Client: The target is a response regulatory domain-containing protein from Oxalobacteraceae.

Target sequence: MPTILIAEDNLDAMESLTEVLRTEGYAVLAAQDGQVAIEIAKVFKPDVVLTDIDMPNLDGLSLCFQIKANADLANIPVVLLSGRLPIYQPEGVFDVIQKPMLIEEVLSSVRAAVRHSKTSRMESEICTS

Starting minibinder: NRPYSEEELREKFEELLRRLYALGVKRRRERGVKNFSEEELRRIFRETLDFLRKFFFENFLGR

Here is the predicted structure of the unmutated complex.
């Protein structure tokens, strides 16, 4: 069962995203700020990180940077939720979903990210054996 | 992809406890606190423990 870490400071948005993803069969871990999110990621090593850009303490871009800078986490795809315009895909980010977002956009992006995460982990295991 | 065993969950709980407790101390230092009383450290630990019990209950144990 793939595990999605959601980093989102808005509790209503967090609850909505969690419900949608759990209904699709994902395990969901939730953090209200990027500093807590990175510590959860270090312990649980989720398959995907889904993060809002605008968060207190550590924003989503900084969270992505820290994940990519950590060798144990660098292969975890990060999907950003953006309310900013204009938007381009920053380096190291797997996908960006523009707000207001459709449920289908979230599910499509997460599914692609999960597939990418599984392929990366399989390749690593083959190389080391 | 498999559920965590009780032993695995306990190990993850303990590791996350250490990490989040350290984060709680760090955040207070960043706000200018330099000297912590034992009571302040116990408070940070209790807050961290309460968060983790809720986090693990909601995500792994509360069904």
């Amino acid at each position: 069962m793939p595990t999605i870490l959601i980093a989102e400071d808005n509790l209503d948005a967090m609850e909505s995203l969690t419900e949608v993803l759990r209904t699709e069969g994902y395990a969901v871990l939730a953090a209200q700020d990027g500093q807590v999110a990175i510590e959860i990621a270090k312990v649980f090593k989720p398959d995907v990180v889904l993060t809002d850009i605008d968060m207190p303490n550590l924003d989503g871009l900084s969270l992505c940077f820290q994940i990519k800078a950590n060798a144990d986490l660098a292969n975890i795809p990060v999907v950003l939720l953006s309310g900013r315009l204009p938007i381009y895909q920053p380096e190291g980010v797997f996908d960006v979903i523009q707000k207001p977002m459709l449920i289908e956009e979230v599910l499509s992006s997460v599914r692609a990210a999960v597939r990418h995460s599984k392929t990366s982990r399989m390749e690593s295991e083959i190389c080391t054996s | 992809n498999r559920p965590y065993s009780e032993e695995e969950l306990r190990e993850k709980f303990e590791e996350l406890l250490r990490r989040l407790y350290a984060l709680g101390v760090k955040r207070r230092r960043e706000r200018g606190v330099k000297n912590f009383s034992e009571e302040e450290l116990r408070r940070i630990f209790r807050e961290t423990l309460d968060f983790l019990r809720k986090f693990f209950f909601e995500n792994f144990l509360g069904r």

Consultant: All structures and binding outcomes here are computed predictions, not experimental measurements.

Client: What does Y4K/K12R/R19N/R27F do to the binder?

Consultant: It is predicted to impair binding severely, leaving no reliable pose. In the starting design, Y4 and K12 rest against target F44, while R19 and R27 form salt bridges with target E39 and D33. Asparagine and phenylalanine lack the charge for those bridges, a plausible cause.

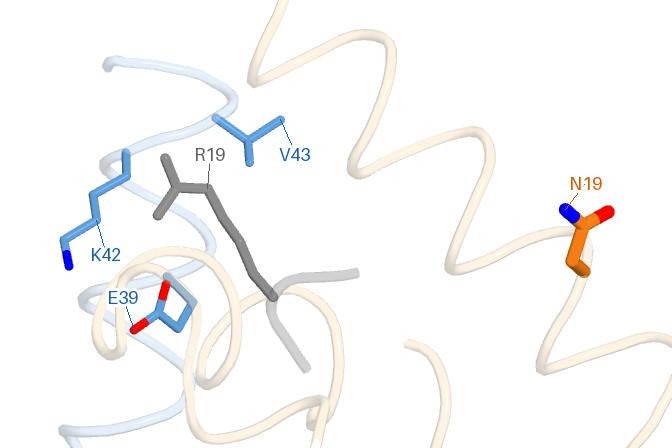
R19N beside target E39, K42 and V43, with the old side chain gray, the new one orange and target residues blue. These views use one predicted model apiece and draw its polar contacts as dashes; only those that persist from model to model count as bonds in the text.

Client: And R10E/N59D/F60V?

Consultant: This variant is predicted to bind more tightly and becomes the parent sequence. In the second helix, N59D turns a hydrogen bond with target R22 into a salt bridge, which may contribute. F60V gives up target L29 and F44 and only grazes A27, while position 10 stays off the interface. The pose also shifts, so credit is uncertain.

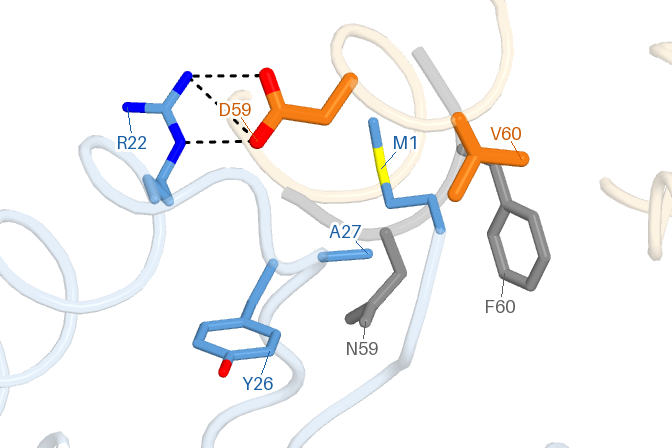
N59D/F60V near target R22 and A27.

Client: How does E15I/R27H/F55E compare?

Consultant: It is predicted to bind far more weakly. E55 gains a salt bridge with target R22, but H27 loses the bridge to target D33 and the hydrogen bond to Q35, and I15 retains little contact with target V43. The first helix's losses seem to outweigh the gain.

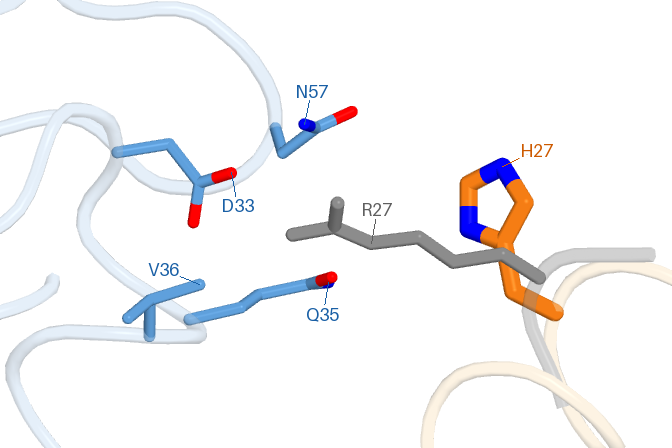
R27H near target D33, Q35 and N57.

Client: What about K12W/V60I?

Consultant: The pair is predicted to impair binding sharply. K12 lies along target V43 and F44, where a rigid tryptophan may fit poorly, whereas V60 hardly reaches the target. With no dependable pose, that remains a guess.

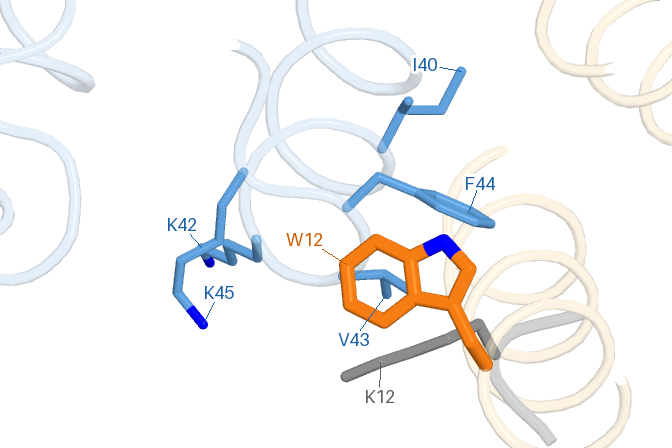
K12W beside target V43 and F44.

Client: What happens with L16K/L23V?

Consultant: The variant is predicted to bind much more weakly, and its placement is unclear. L16 sits against target E39, I40, V43 and F44, and L23 against target Q35 and V36. Lysine brings charge to a largely nonpolar patch, and valine may be too short.

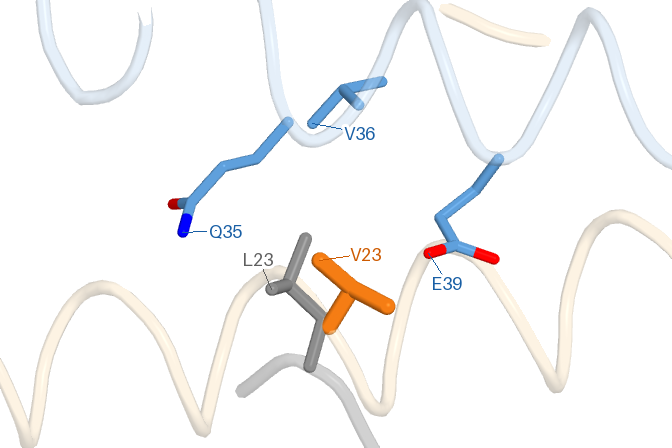
L23V beside target Q35 and V36.

Client: The next step is R19L/R31L/D59K.

Consultant: That is predicted to impair binding greatly, with no credible pose. The leucines remove R19's salt bridge with target E39 and R31's hydrogen bond to target N57. K59 probably faces repulsion from target R22, the former partner of D59.

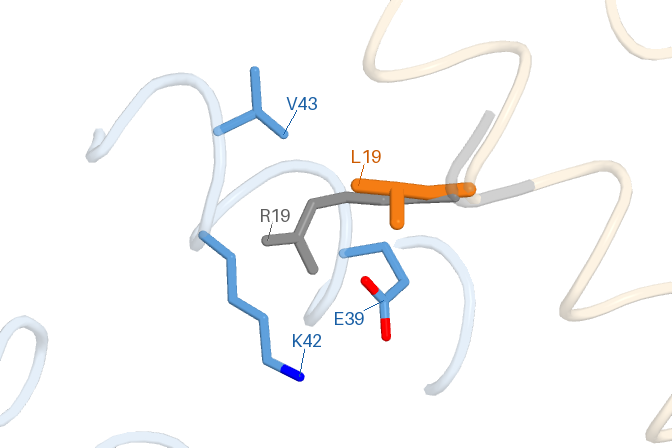
R19L near target E39, K42 and V43.

Client: And E15W/L16V?

Consultant: This too is predicted to bind far more weakly, without a settled pose. Both positions lean on target V43 in the parent sequence. Tryptophan may crowd it, while valine may leave leucine's space underfilled.

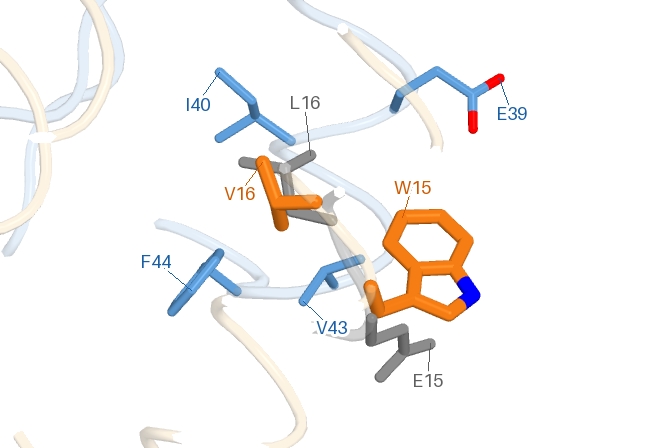
E15W/L16V beside target E39, I40, V43 and F44.

Client: How does F13R/F51Y fare?

Consultant: It is predicted to impair binding. R13 loses phenylalanine's faint contact with target F44. F51 lay against target T18, V28 and A30, whereas Y51 hydrogen bonds to A30's backbone and meets V36. The pose shifts, and the new bond apparently cannot compensate for the lost packing.

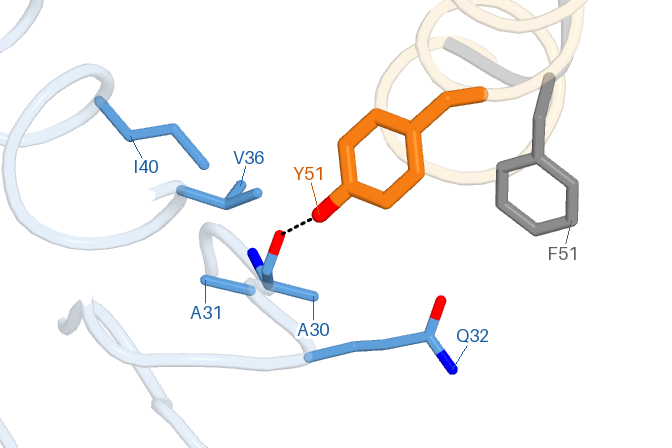
F51Y near target A30 and V36.

Client: What about L17Y/I44Q/L52V/F55D?

Consultant: These mutations are predicted to improve binding, giving a new parent sequence. Binder positions 17 and 44 stay off the interface, V52 keeps leucine's contact with target F44, and D55 loses phenylalanine's contact with target R22. Elsewhere, L20 meets target E39 and F57 meets target F44. The contacts offer no clear explanation.

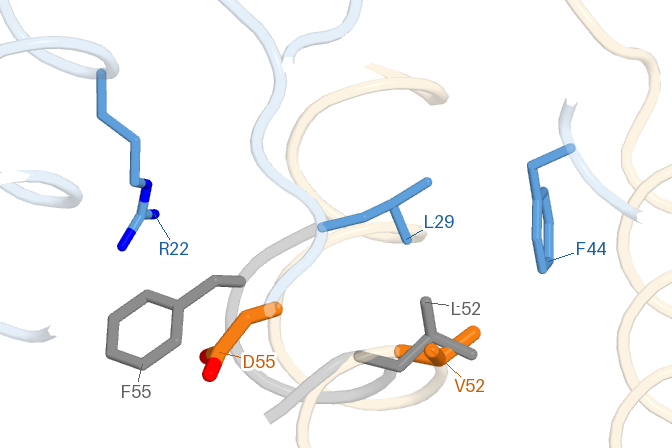
L52V/F55D near target R22, L29 and F44.

Client: And E15K/L20E/F45Y?

Consultant: The variant is predicted to bind much more weakly and cannot be placed reliably. E15 touched target V43, and both L20 and F45 touched target V36. Glutamate at 20 would put negative charge beside target E39, a possible source of repulsion.

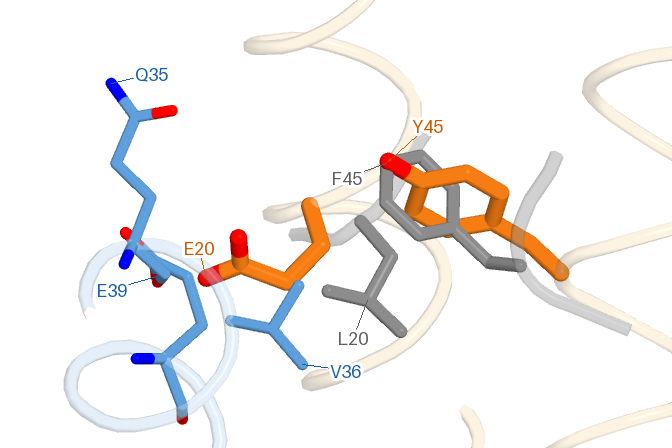
L20E/F45Y near target V36 and E39.

Client: What does N1Q/L16A/D59F do?

Consultant: It is predicted to impair binding heavily. F59 spreads across target M1, R22, G25, Y26 and A27 but forfeits the salt bridge. A16 only brushes target V43 and F44, and position 1 stays uninvolved. Broader contact at 59 apparently cannot offset these losses.

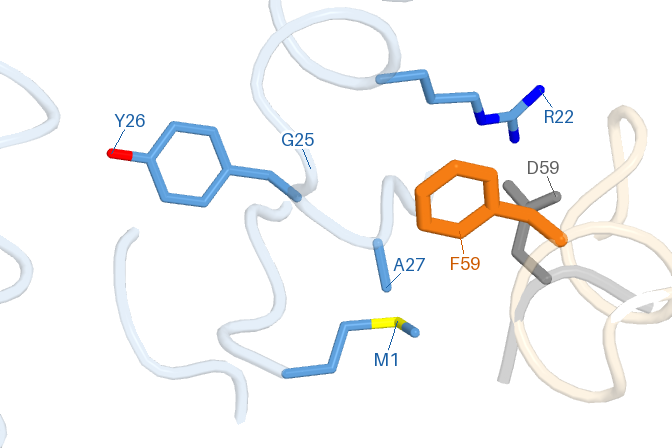
D59F among target M1, R22, G25, Y26 and A27.

Client: How about R27T/F57R?

Consultant: This pair is predicted to bind more weakly. T27 loses arginine's links to target D33, Q35 and N57, presumably lacking the length and charge, and R57 abandons target F44. Either could be responsible.

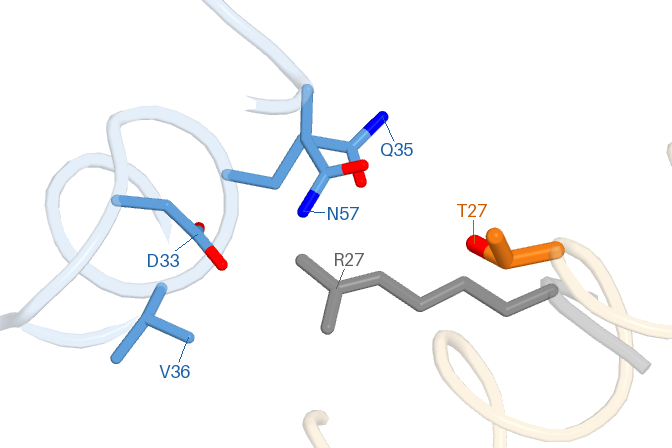
R27T near target D33, Q35 and N57.

Client: And N1A/L16I/F51L/F56L?

Consultant: The set is predicted to impair binding badly, leaving the pose uncertain. N1 had no lasting contact, but F51 covered target T18 and V28 through A30, and F56 covered target T3, A27, L29 and F44. Leucines may cover less, and isoleucine's branching may suit L16's patch poorly.

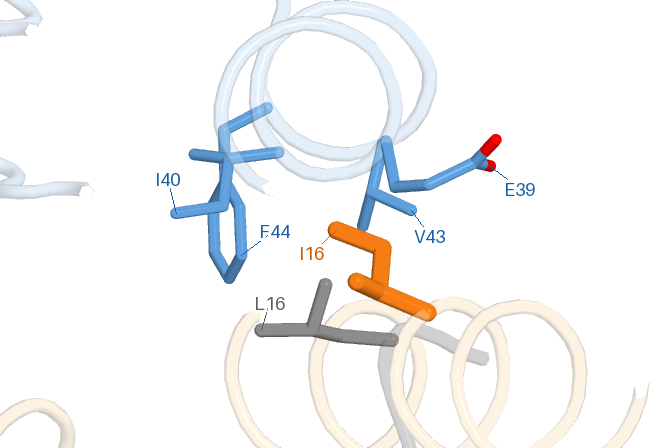
L16I beside target E39, I40, V43 and F44.

Client: What comes of R2P/F45A?

Consultant: The variant is predicted to bind more tightly and is carried forward. Position 2 stays clear of the target. A45 releases target V36, which binder T48 now touches, while F13 gains target F44 and F51 gains target L11. Removing the ring may let the helices settle differently, though the proline could also matter.

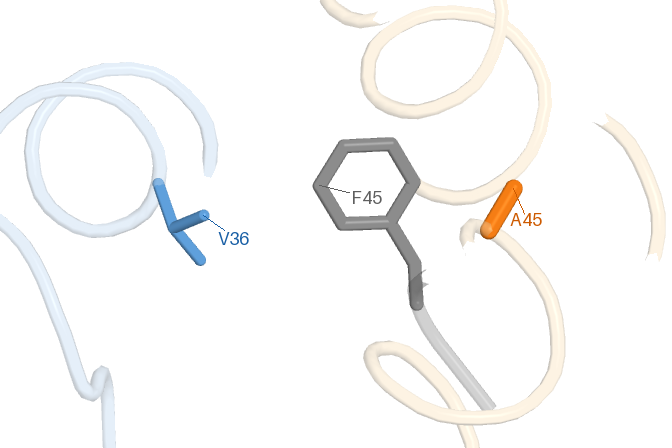
F45A near target V36.

Client: And R18E/A22R/R28A?

Consultant: Binding is predicted to stay about the same, so the parent sequence stands. None of these first-helix positions holds contact with the target before or after.

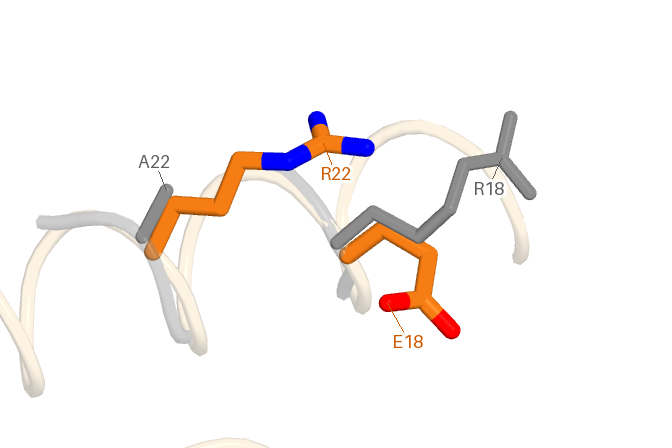
R18E/A22R, with no target residue near enough to show.

Client: What about K12R/L16M/F51H?

Consultant: It is predicted to impair binding. R12 keeps lysine's contacts, including a hydrogen bond to target V43's backbone, and M16 keeps leucine's while adding target F44. H51, however, loses target L11 and M14 and only skims A30 and Q32. That thinner nonpolar contact may be the cause.

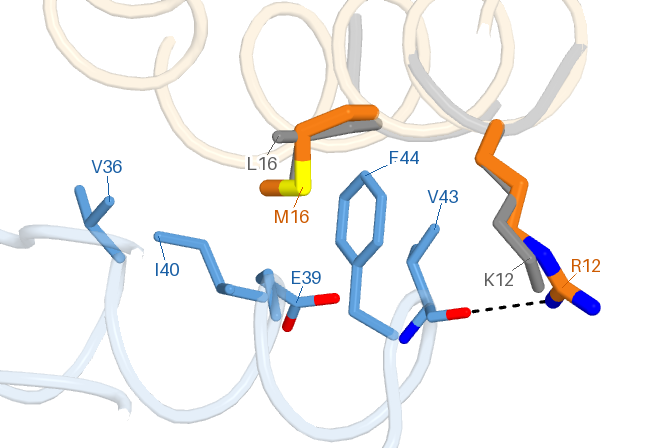
K12R/L16M beside target E39, I40, V43 and F44.

Client: How does K12A/F13Q/R27Y do?

Consultant: It is predicted to bind more weakly. A12 loses target V43, Q13 largely withdraws from target F44, and Y27 offers target D33 a hydrogen bond in place of a salt bridge. Each could loosen the first helix's hold.

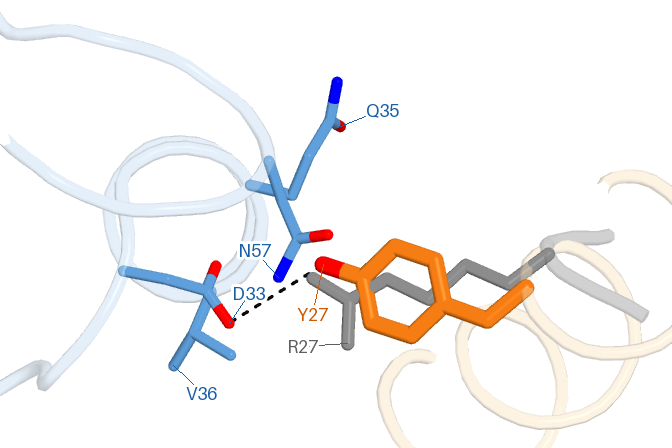
R27Y near target D33, Q35 and N57.

Client: And R18E/A22R alone?

Consultant: Binding is again predicted to be essentially unchanged, and the pair is not kept. Both binder positions remain off the interface, and the similar outcome with R28A suggests that mutation matters little too.

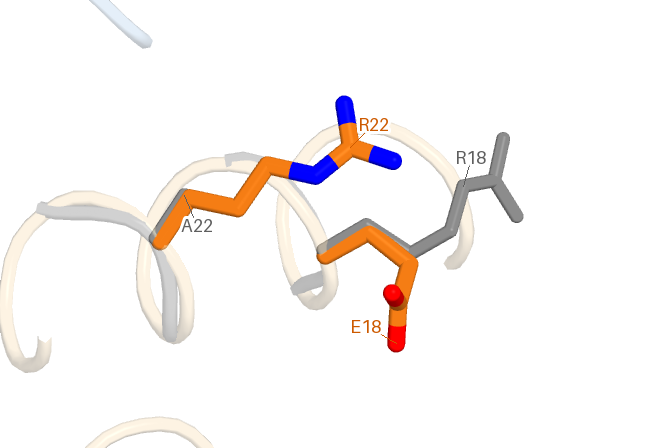
R18E/A22R, with no target residue close enough to draw.

Client: Which design is best overall?

Consultant: The one combining R10E/N59D/F60V, L17Y/I44Q/L52V/F55D and R2P/F45A. It is predicted to bind far more tightly than the start, with a confidently modelled interface.

Final sequence: NPPYSEEELEEKFEELYRRLYALGVKRRRERGVKNFSEEELRRQARETLDFVRKDFFEDVLGR

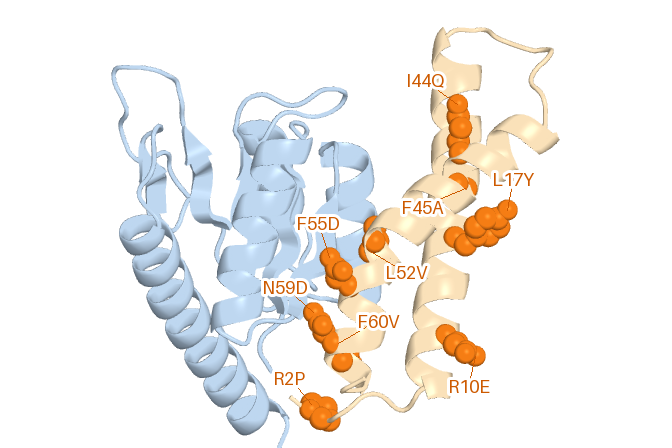
The final complex, with the target pale blue, the binder pale orange and side chains that differ from the start as orange spheres.

Client: What does this target want from a binder?

Consultant: Mutations came in groups, so preferences at single positions are inferred. Along the first helix, the predictions favor leucines at 16, 20 and 23 against the target's Q35 to V43 stretch, with K12 and F13 on target F44. They also favor arginines at 19 and 27, pairing with target E39 and D33.

On the second helix, they favor phenylalanines at 51, against target L11, M14 and A30, and at 56, over target A27 to L29 and F44. Aspartates at 55 and 59 both form salt bridges with target R22 in the final model, and small side chains suffice at 45 and 60.

The predictions argue against replacing L16 or F51, even conservatively, removing the positive charge at 19 or 27, or putting negative charge at 20 or positive charge at 59.